A methionine at the tip of a helix, with a tryptophan in the loop just beyond it, is the most distinctive residue at this site on a RyR domain protein. The binder was a nanobody, and every structure and binding effect below came from calculation rather than experiment.

Target: MDTNERRAIFVYEGARLHATYLKCPVVPTPWDEREGDFKEQFVELISNLISGKRKFQDFEEAHDSWVKKYLEMGWRYGEKYDPANRIHPDLVPYEELDPREKVKDEVFLRLVEIAKDCIW

Starting nanobody: QVQLQESGGGLVQAGDSLRLSCTTSGSSFSLYAMGWFRQAPGEEREFGASISSGGSTYYADSVKGRFTISRDNAKNTVYLQMNSLKAEDTAVYYCAALGDFVDFPPLGSLYWGQGTQVTVSS

The two are predicted to dock like this:
Amino acid sequence: MDTNERRAIFVYEGARLHATYLKCPVVPTPWDEREGDFKEQFVELISNLISGKRKFQDFEEAHDSWVKKYLEMGWRYGEKYDPANRIHPDLVPYEELDPREKVKDEVFLRLVEIAKDCIW
Amino acid sequence: QVQLQESGGGLVQAGDSLRLSCTTSGSSFSLYAMGWFRQAPGEEREFGASISSGGSTYYADSVKGRFTISRDNAKNTVYLQMNSLKAEDTAVYYCAALGDFVDFPPLGSLYWGQGTQVTVSS
Repeated sequence: MDTNERRAIFVYEGARLHATYLKCPVVPTPWDEREGDFKEQFVELISNLISGKRKFQDFEEAHDSWVKKYLEMGWRYGEKYDPANRIHPDLVPYEELDPREKVKDEVFLRLVEIAKDCIW
Repeated sequence: QVQLQESGGGLVQAGDSLRLSCTTSGSSFSLYAMGWFRQAPGEEREFGASISSGGSTYYADSVKGRFTISRDNAKNTVYLQMNSLKAEDTAVYYCAALGDFVDFPPLGSLYWGQGTQVTVSS
């Protein structure tokens, strides 16, 4: 298992643990249950964040951009997370977002920095 | 790393039908929401149709009733059946895939194919 994969697993499972602990509306499924193409995409994302090829500075703007993309692709707001039916509880403006979901973004980036510094 | 390949475009007459195909690379096609967008000369790219991983479809008003999106997960392919074509349907048609980072907003990414030209003459 290479360094990039170890770093991605650390970030993913750290974020999942945090979401589980806070009883967030959206809790990722275990890494070992994720599909190969998802894992590959996530490894690439983490690698790009660590190298600086991808940057992430304005959570409100990024969230609202994400909402626009998902609504255009047929996702809709719903209280209970149901990805098979394209229902997501975070499809609201950033100012209306559950505070537990807001803190996930900062925690995620902190996990990326830890992985960069401490995971080989 | 999702690569999308459109095919099936061409020149047709108004009133004709045409079927576009888009094949993805990779084993997780069934997990992507897939869509078709189009861009007419001098216009912004506009949404046409989408299909969820579970098969739910959604259409822009301009194509509703004439276009049908479908997917064949065994072939990693999404289709756009275009009936009753009009001159105003002339555009480059793009296949799109929405990456499965929905557990990690705002990390979702939209991937695009290279496009296929559809020209409808009157």

Numbering is sequential along each chain, not by an antibody scheme. All changes were to the nanobody, each made on the best design so far, the incumbent. The starting design had no reliably predicted pose.

## Design 1

With p.Phe101Leu and p.Pro106Ile in CDR3, the modelled interaction stayed about the same. Neither version docked convincingly, leaving no contacts to interpret, and the start remained the incumbent.

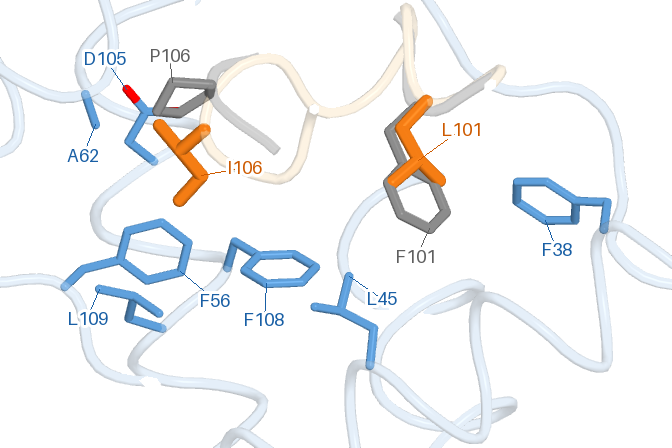
p.Phe101Leu and p.Pro106Ile with target Phe38, Leu45 and Phe56, old side chains gray, new ones orange and target residues blue. Here and below, any dashes link polar atoms that lie close in one sampled model; only those that persist from model to model count as bonds in the text.

## Design 2

Combining p.Tyr32Leu in CDR1 with p.Gly99Thr in CDR3 strengthened the modelled interaction, and both were kept. A credible pose emerged, with the backbone of Thr99 hydrogen-bonded to target Tyr70, while Leu32 made no consistent contact. Replacing a flexible glycine may have steadied CDR3, but either change could have been responsible.

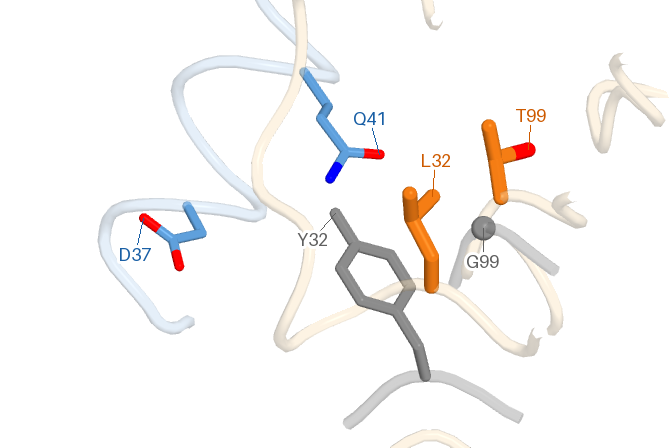
p.Gly99Thr and p.Tyr32Leu with target Asp37 and Gln41.

## Design 3

The CDR3 changes p.Leu98His and p.Val102Thr weakened the modelled interaction and were dropped. Leu98 had rested on target Tyr70 and Met73, and Val102 on Tyr70 and Trp75, its backbone bonded to His88. The pose became uncertain, perhaps because polar groups suited this greasy patch poorly.

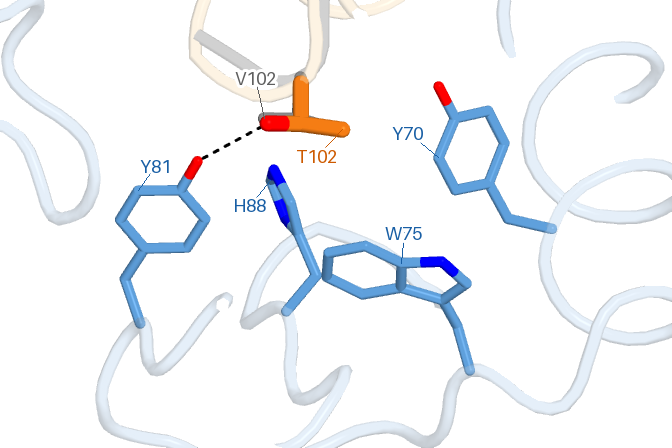
p.Val102Thr with target Tyr70, Trp75 and His88.

## Design 4

After p.Asp100Ser and p.Pro106Ser, the modelled interaction was weaker, so the incumbent stood. Asp100 had only grazed target Arg34, Phe38 and Gln41, whereas Pro106 lay against Phe56 and Ala62. No reliable pose remained; losing proline's nonpolar ring is a plausible but untested cause.

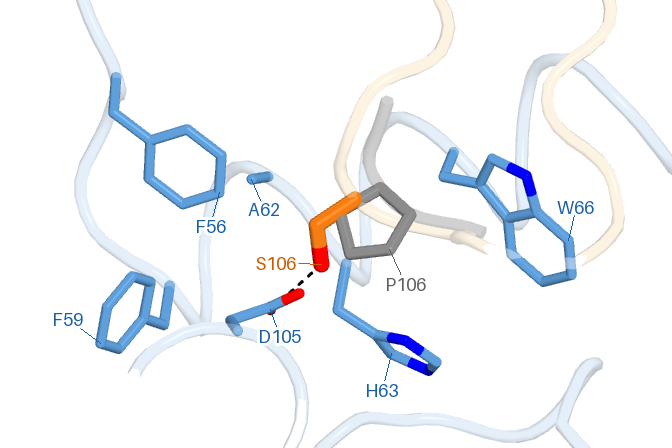
p.Pro106Ser with target Phe56, Ala62 and Trp66.

## Design 5

Pairing p.Ser52Tyr in CDR2 with p.Gly108Phe in CDR3 gave a stronger modelled interaction and a new incumbent. Tyr52 kept serine's contact with target Arg86 and added hydrogen bonds to Trp75 and the Met73 backbone. Where glycine had hardly reached the target, the nanobody's Phe108 covered Ser65, Trp66, Lys69 and Tyr70, its backbone bonding to Arg54. Both rings probably filled vacant space, although Thr99 lost its bond to Tyr70.

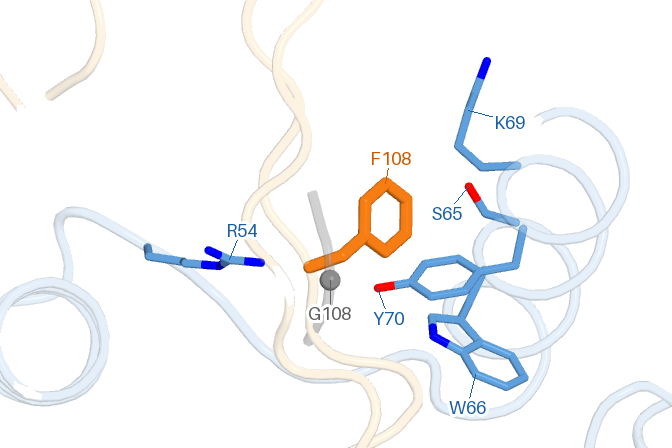
p.Gly108Phe with target Arg54, Trp66, Lys69 and Tyr70.

## Design 6

Introducing p.Ser27Thr and p.Phe101Gly made the modelled interaction far weaker, and both were discarded. Ser27 in CDR1 had merely brushed target Gln41, but Phe101 had nestled among Phe38, Gln41, Phe42 and Leu45. Stripping out that ring seems the likelier reason the pose became unreliable.

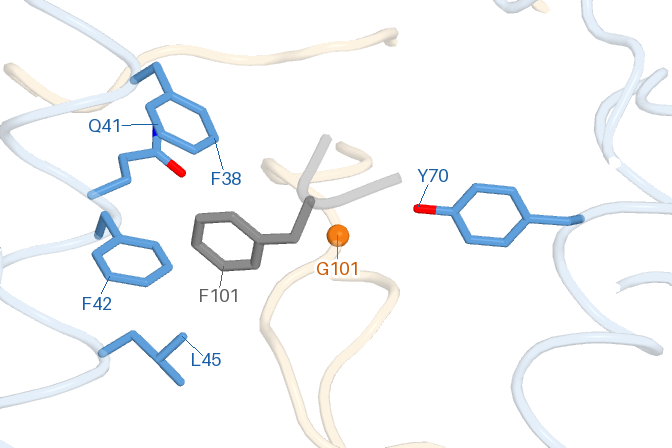
p.Phe101Gly, laid onto the earlier design's pose, with target Phe38, Phe42 and Leu45.

## Design 7

The reversion p.Leu32Tyr, together with p.Leu98Phe, sharply weakened the modelled interaction. No trustworthy pose survived, and the incumbent stayed. A ring at 98 may have fitted target Tyr70 and Met73 less well than leucine, though the reversion also undid half of design 2.

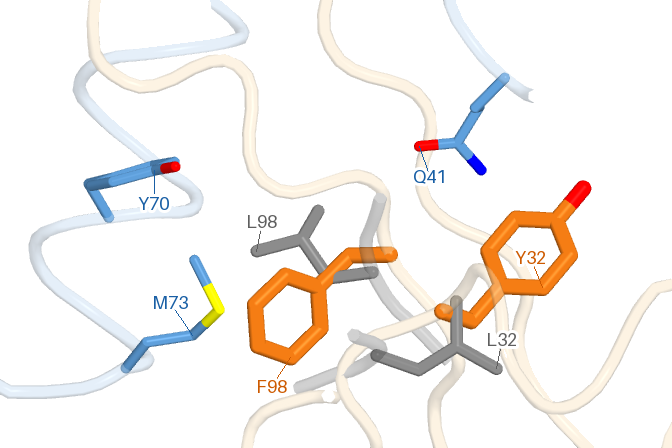
p.Leu98Phe and p.Leu32Tyr with target Gln41, Tyr70 and Met73.

## Design 8

With p.Leu32Pro and p.Leu107Ile, the modelled interaction became much weaker, and neither was kept. Leu32 had no steady partner, while Leu107 in CDR3 had touched target Phe56 and Phe108. Proline and beta-branched isoleucine both restrict the backbone, so loop distortion might explain why docking became uncertain.

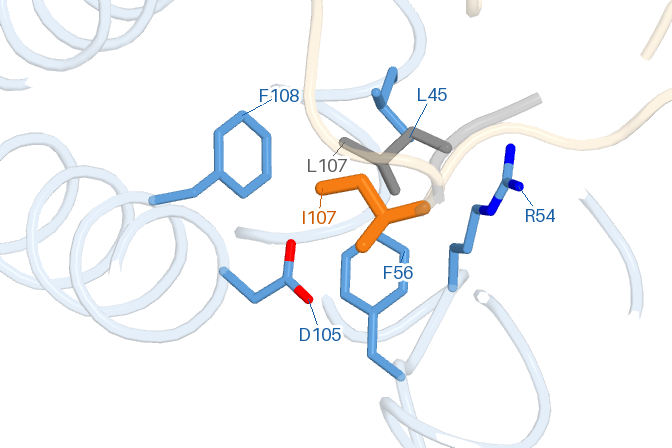
p.Leu107Ile with target Leu45, Phe56 and Phe108.

## Design 9

Next came p.Tyr52Phe and p.Pro106Val, which strengthened the modelled interaction and were carried forward. Phe52 gave up tyrosine's hydrogen bonds and lay against target Met73 and Trp75, suggesting the hydroxyl was dispensable. Position 106 traded target Phe56, Ala62, His63 and Trp66 for Phe59, Asp105 and Phe108. Neighbouring Leu107 gained contact with Leu45 and a backbone bond to Arg54, so the loop may have seated better.

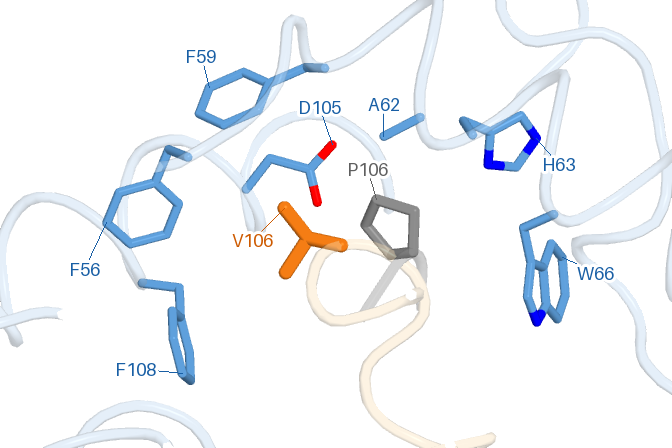
p.Pro106Val with target Phe56, Phe59, Asp105 and Phe108.

## Design 10

In CDR2, p.Phe52Val and p.Ser56Glu left the modelled interaction far weaker and were rejected. Val52 touched target Arg86 instead of Met73 and Trp75. Glu56 turned serine's hydrogen bond with Arg86 into a salt bridge, which apparently could not offset the missing ring.

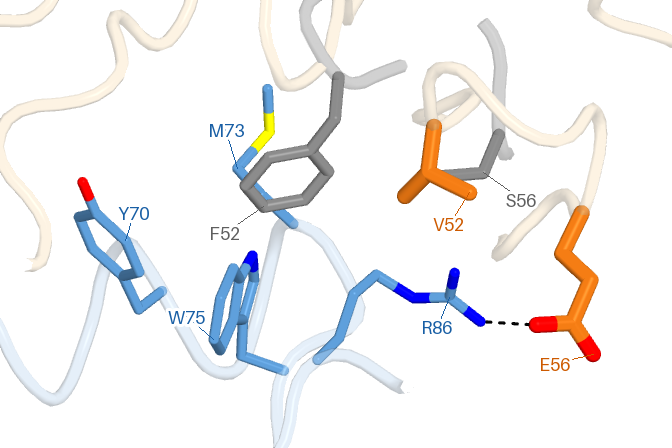
p.Phe52Val and p.Ser56Glu with target Met73, Trp75 and Arg86.

## Design 11

The modelled interaction weakened with p.Ala33Leu in CDR1 and p.Leu98Tyr, so the incumbent held. Position 33 went from skimming target Met73 to skimming Gln41, and Tyr98 kept Met73 but lost Lys69 and Tyr70. The pose shifted and Ser30 lost its hydrogen bond to target Asp37, perhaps to accommodate the extra bulk.

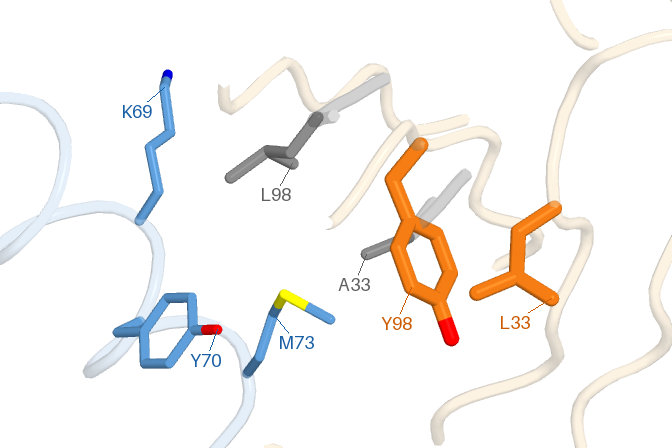
p.Leu98Tyr and p.Ala33Leu with target Lys69, Tyr70 and Met73.

## Design 12

Making p.Phe52Gln and p.Leu107Thr produced a weaker modelled interaction, and both were set aside. Gln52 only grazed target Met73, Trp75 and Arg86. Thr107 preserved leucine's contacts with target Leu45, Phe108 and Arg54, which points tentatively to the lost ring at 52.

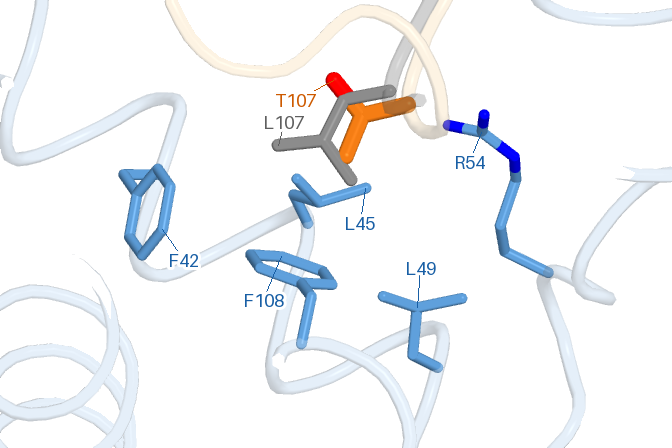
p.Leu107Thr with target Leu45, Arg54 and Phe108.

## Design 13

On its own, p.Leu98Tyr weakened the modelled interaction greatly and was not kept. Tyrosine again held only target Met73, losing Lys69 and Tyr70, while Phe52 came off target Trp75 and Ser30 lost its bond to Asp37. This position seemed to suit a compact aliphatic side chain. The contacts do not explain why design 11 suffered less.

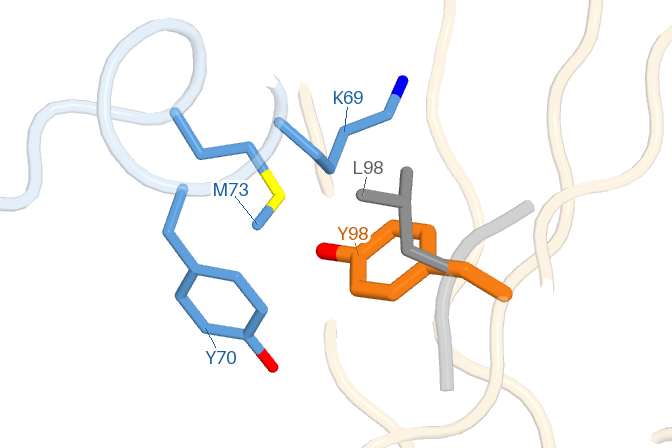
p.Leu98Tyr with target Lys69, Tyr70 and Met73.

## Design 14

The single change p.Val102Pro strengthened the modelled interaction and joined the incumbent. Valine had leaned on target Trp75 and His88; proline leaned on Tyr70 and Trp75 and retained the backbone bond to His88. Its ring probably fitted these aromatics while stiffening CDR3. The gain came despite Phe101 losing target Phe42 and Leu45.

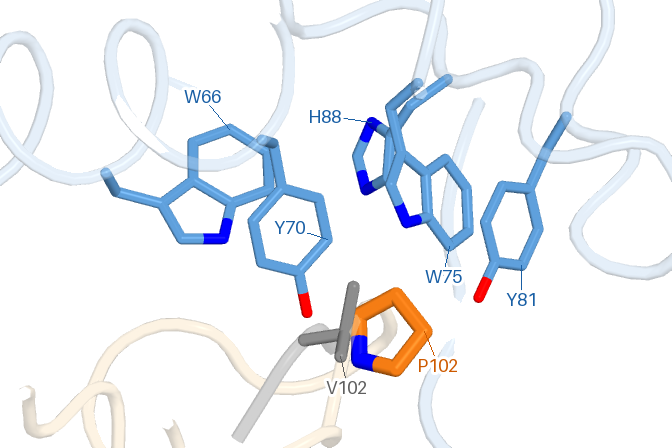
p.Val102Pro with target Tyr70, Trp75 and His88.

## Design 15

A much weaker modelled interaction followed p.Tyr58Leu in CDR2 and p.Phe104Leu in CDR3, and both were dropped. Leu58 kept target Gly74 but lost Met73. Leu104 retained Tyr12 and Pro28 and picked up Phe38, but lost target Ala15, Phe42 and Phe108. Leucine presumably covered too little surface at one or both positions.

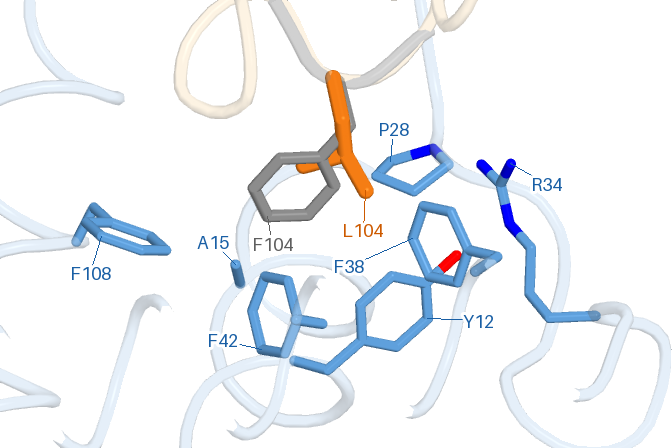
p.Phe104Leu with target Tyr12, Pro28, Phe42 and Phe108.

## Design 16

With p.Leu31Ser in CDR1 and p.Asp103Glu in CDR3, the modelled interaction grew stronger, and both were adopted. Ser31 kept contact with target Asp37 and added Gln41. Glu103 preserved the salt bridge to Arg34 and gave up bonds to Thr29, but reached Val26 and bonded to Tyr81 through its side chain instead of its backbone. The longer acid may have eased the loop's fit, since Phe101 regained target Phe42 and Leu45.

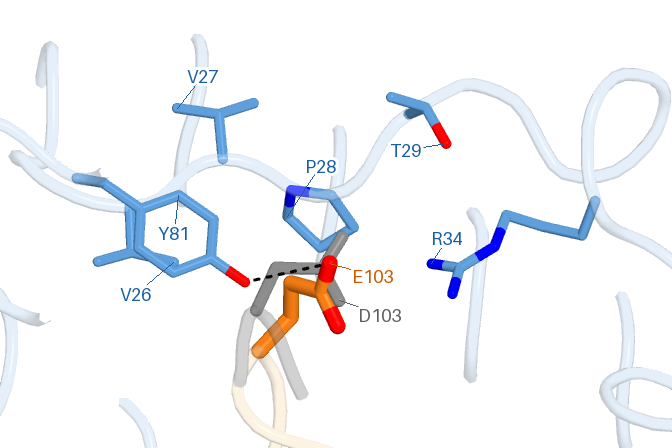
p.Asp103Glu with target Val26, Arg34 and Tyr81.

## Design 17

Together, p.Ser56Asp and p.Phe104Leu weakened the modelled interaction, leaving the incumbent in place. Asp56 formed a salt bridge with target Arg86, but Leu104 and Phe101 both lost target Phe42. As in design 10, an acid at 56 accompanied a lost ring, so its own effect stayed unresolved.

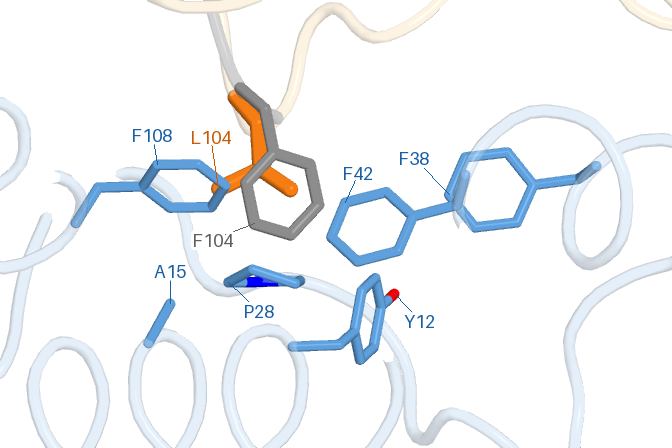
p.Phe104Leu with target Tyr12, Phe42 and Phe108.

## Design 18

The CDR3 changes p.Val106Ile and p.Ser109Met left the modelled interaction essentially unchanged and were not adopted. Ile106 touched the same target residues as valine: Phe56, Phe59, Asp105 and Phe108. Met109 replaced a hydrogen bond to target Arg54 with packing, possibly an even trade.

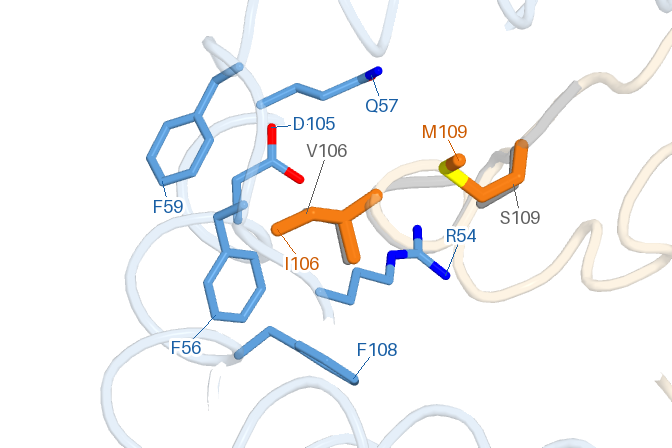
p.Val106Ile and p.Ser109Met with target Arg54, Phe56 and Phe59.

## The overall best

Design 16 finished best, with a confidently predicted interface and a far stronger modelled interaction than the start. It carried p.Leu31Ser, p.Tyr32Leu, p.Ser52Phe, p.Gly99Thr, p.Val102Pro, p.Asp103Glu, p.Pro106Val and p.Gly108Phe.

Final nanobody: QVQLQESGGGLVQAGDSLRLSCTTSGSSFSSLAMGWFRQAPGEEREFGASIFSGGSTYYADSVKGRFTISRDNAKNTVYLQMNSLKAEDTAVYYCAALTDFPEFPVLFSLYWGQGTQVTVSS

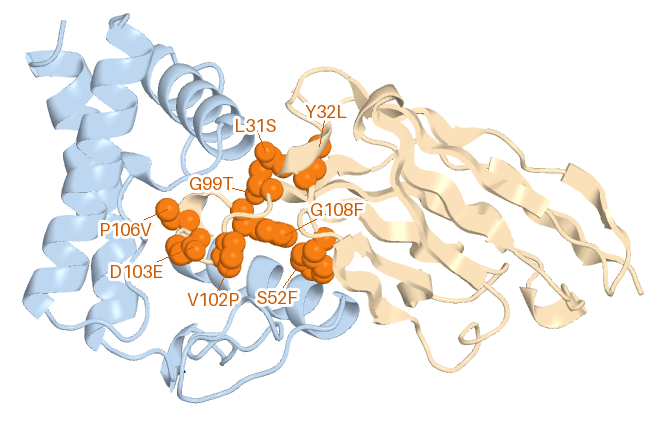
The final complex, with the target pale blue, the nanobody pale orange and side chains differing from the start as orange spheres.

## What the target wants

The predictions favored a largely hydrophobic CDR3. That meant aromatic rings at nanobody positions 101 (against target Phe38, Phe42 and Leu45), 104 (target Tyr12, Pro28, Phe42 and Phe108) and 108 (target Trp66 and Lys69). Between them, they favored proline at 102 against target Tyr70 and Trp75, and valine or isoleucine at 106 against target Phe56 and Phe59.

Around target Met73, the models preferred leucine at nanobody position 98 and rings at 52 and 58. Polar support came from Glu103, paired with target Arg34, and from backbone bonds to target Arg54 and His88.

The predictions argued against shrinking the aromatics, putting a ring at 98, or counting on a salt bridge to target Arg86 to replace lost packing. Only p.Val102Pro and p.Leu98Tyr were tested alone, so the other preferences are inferences from paired changes.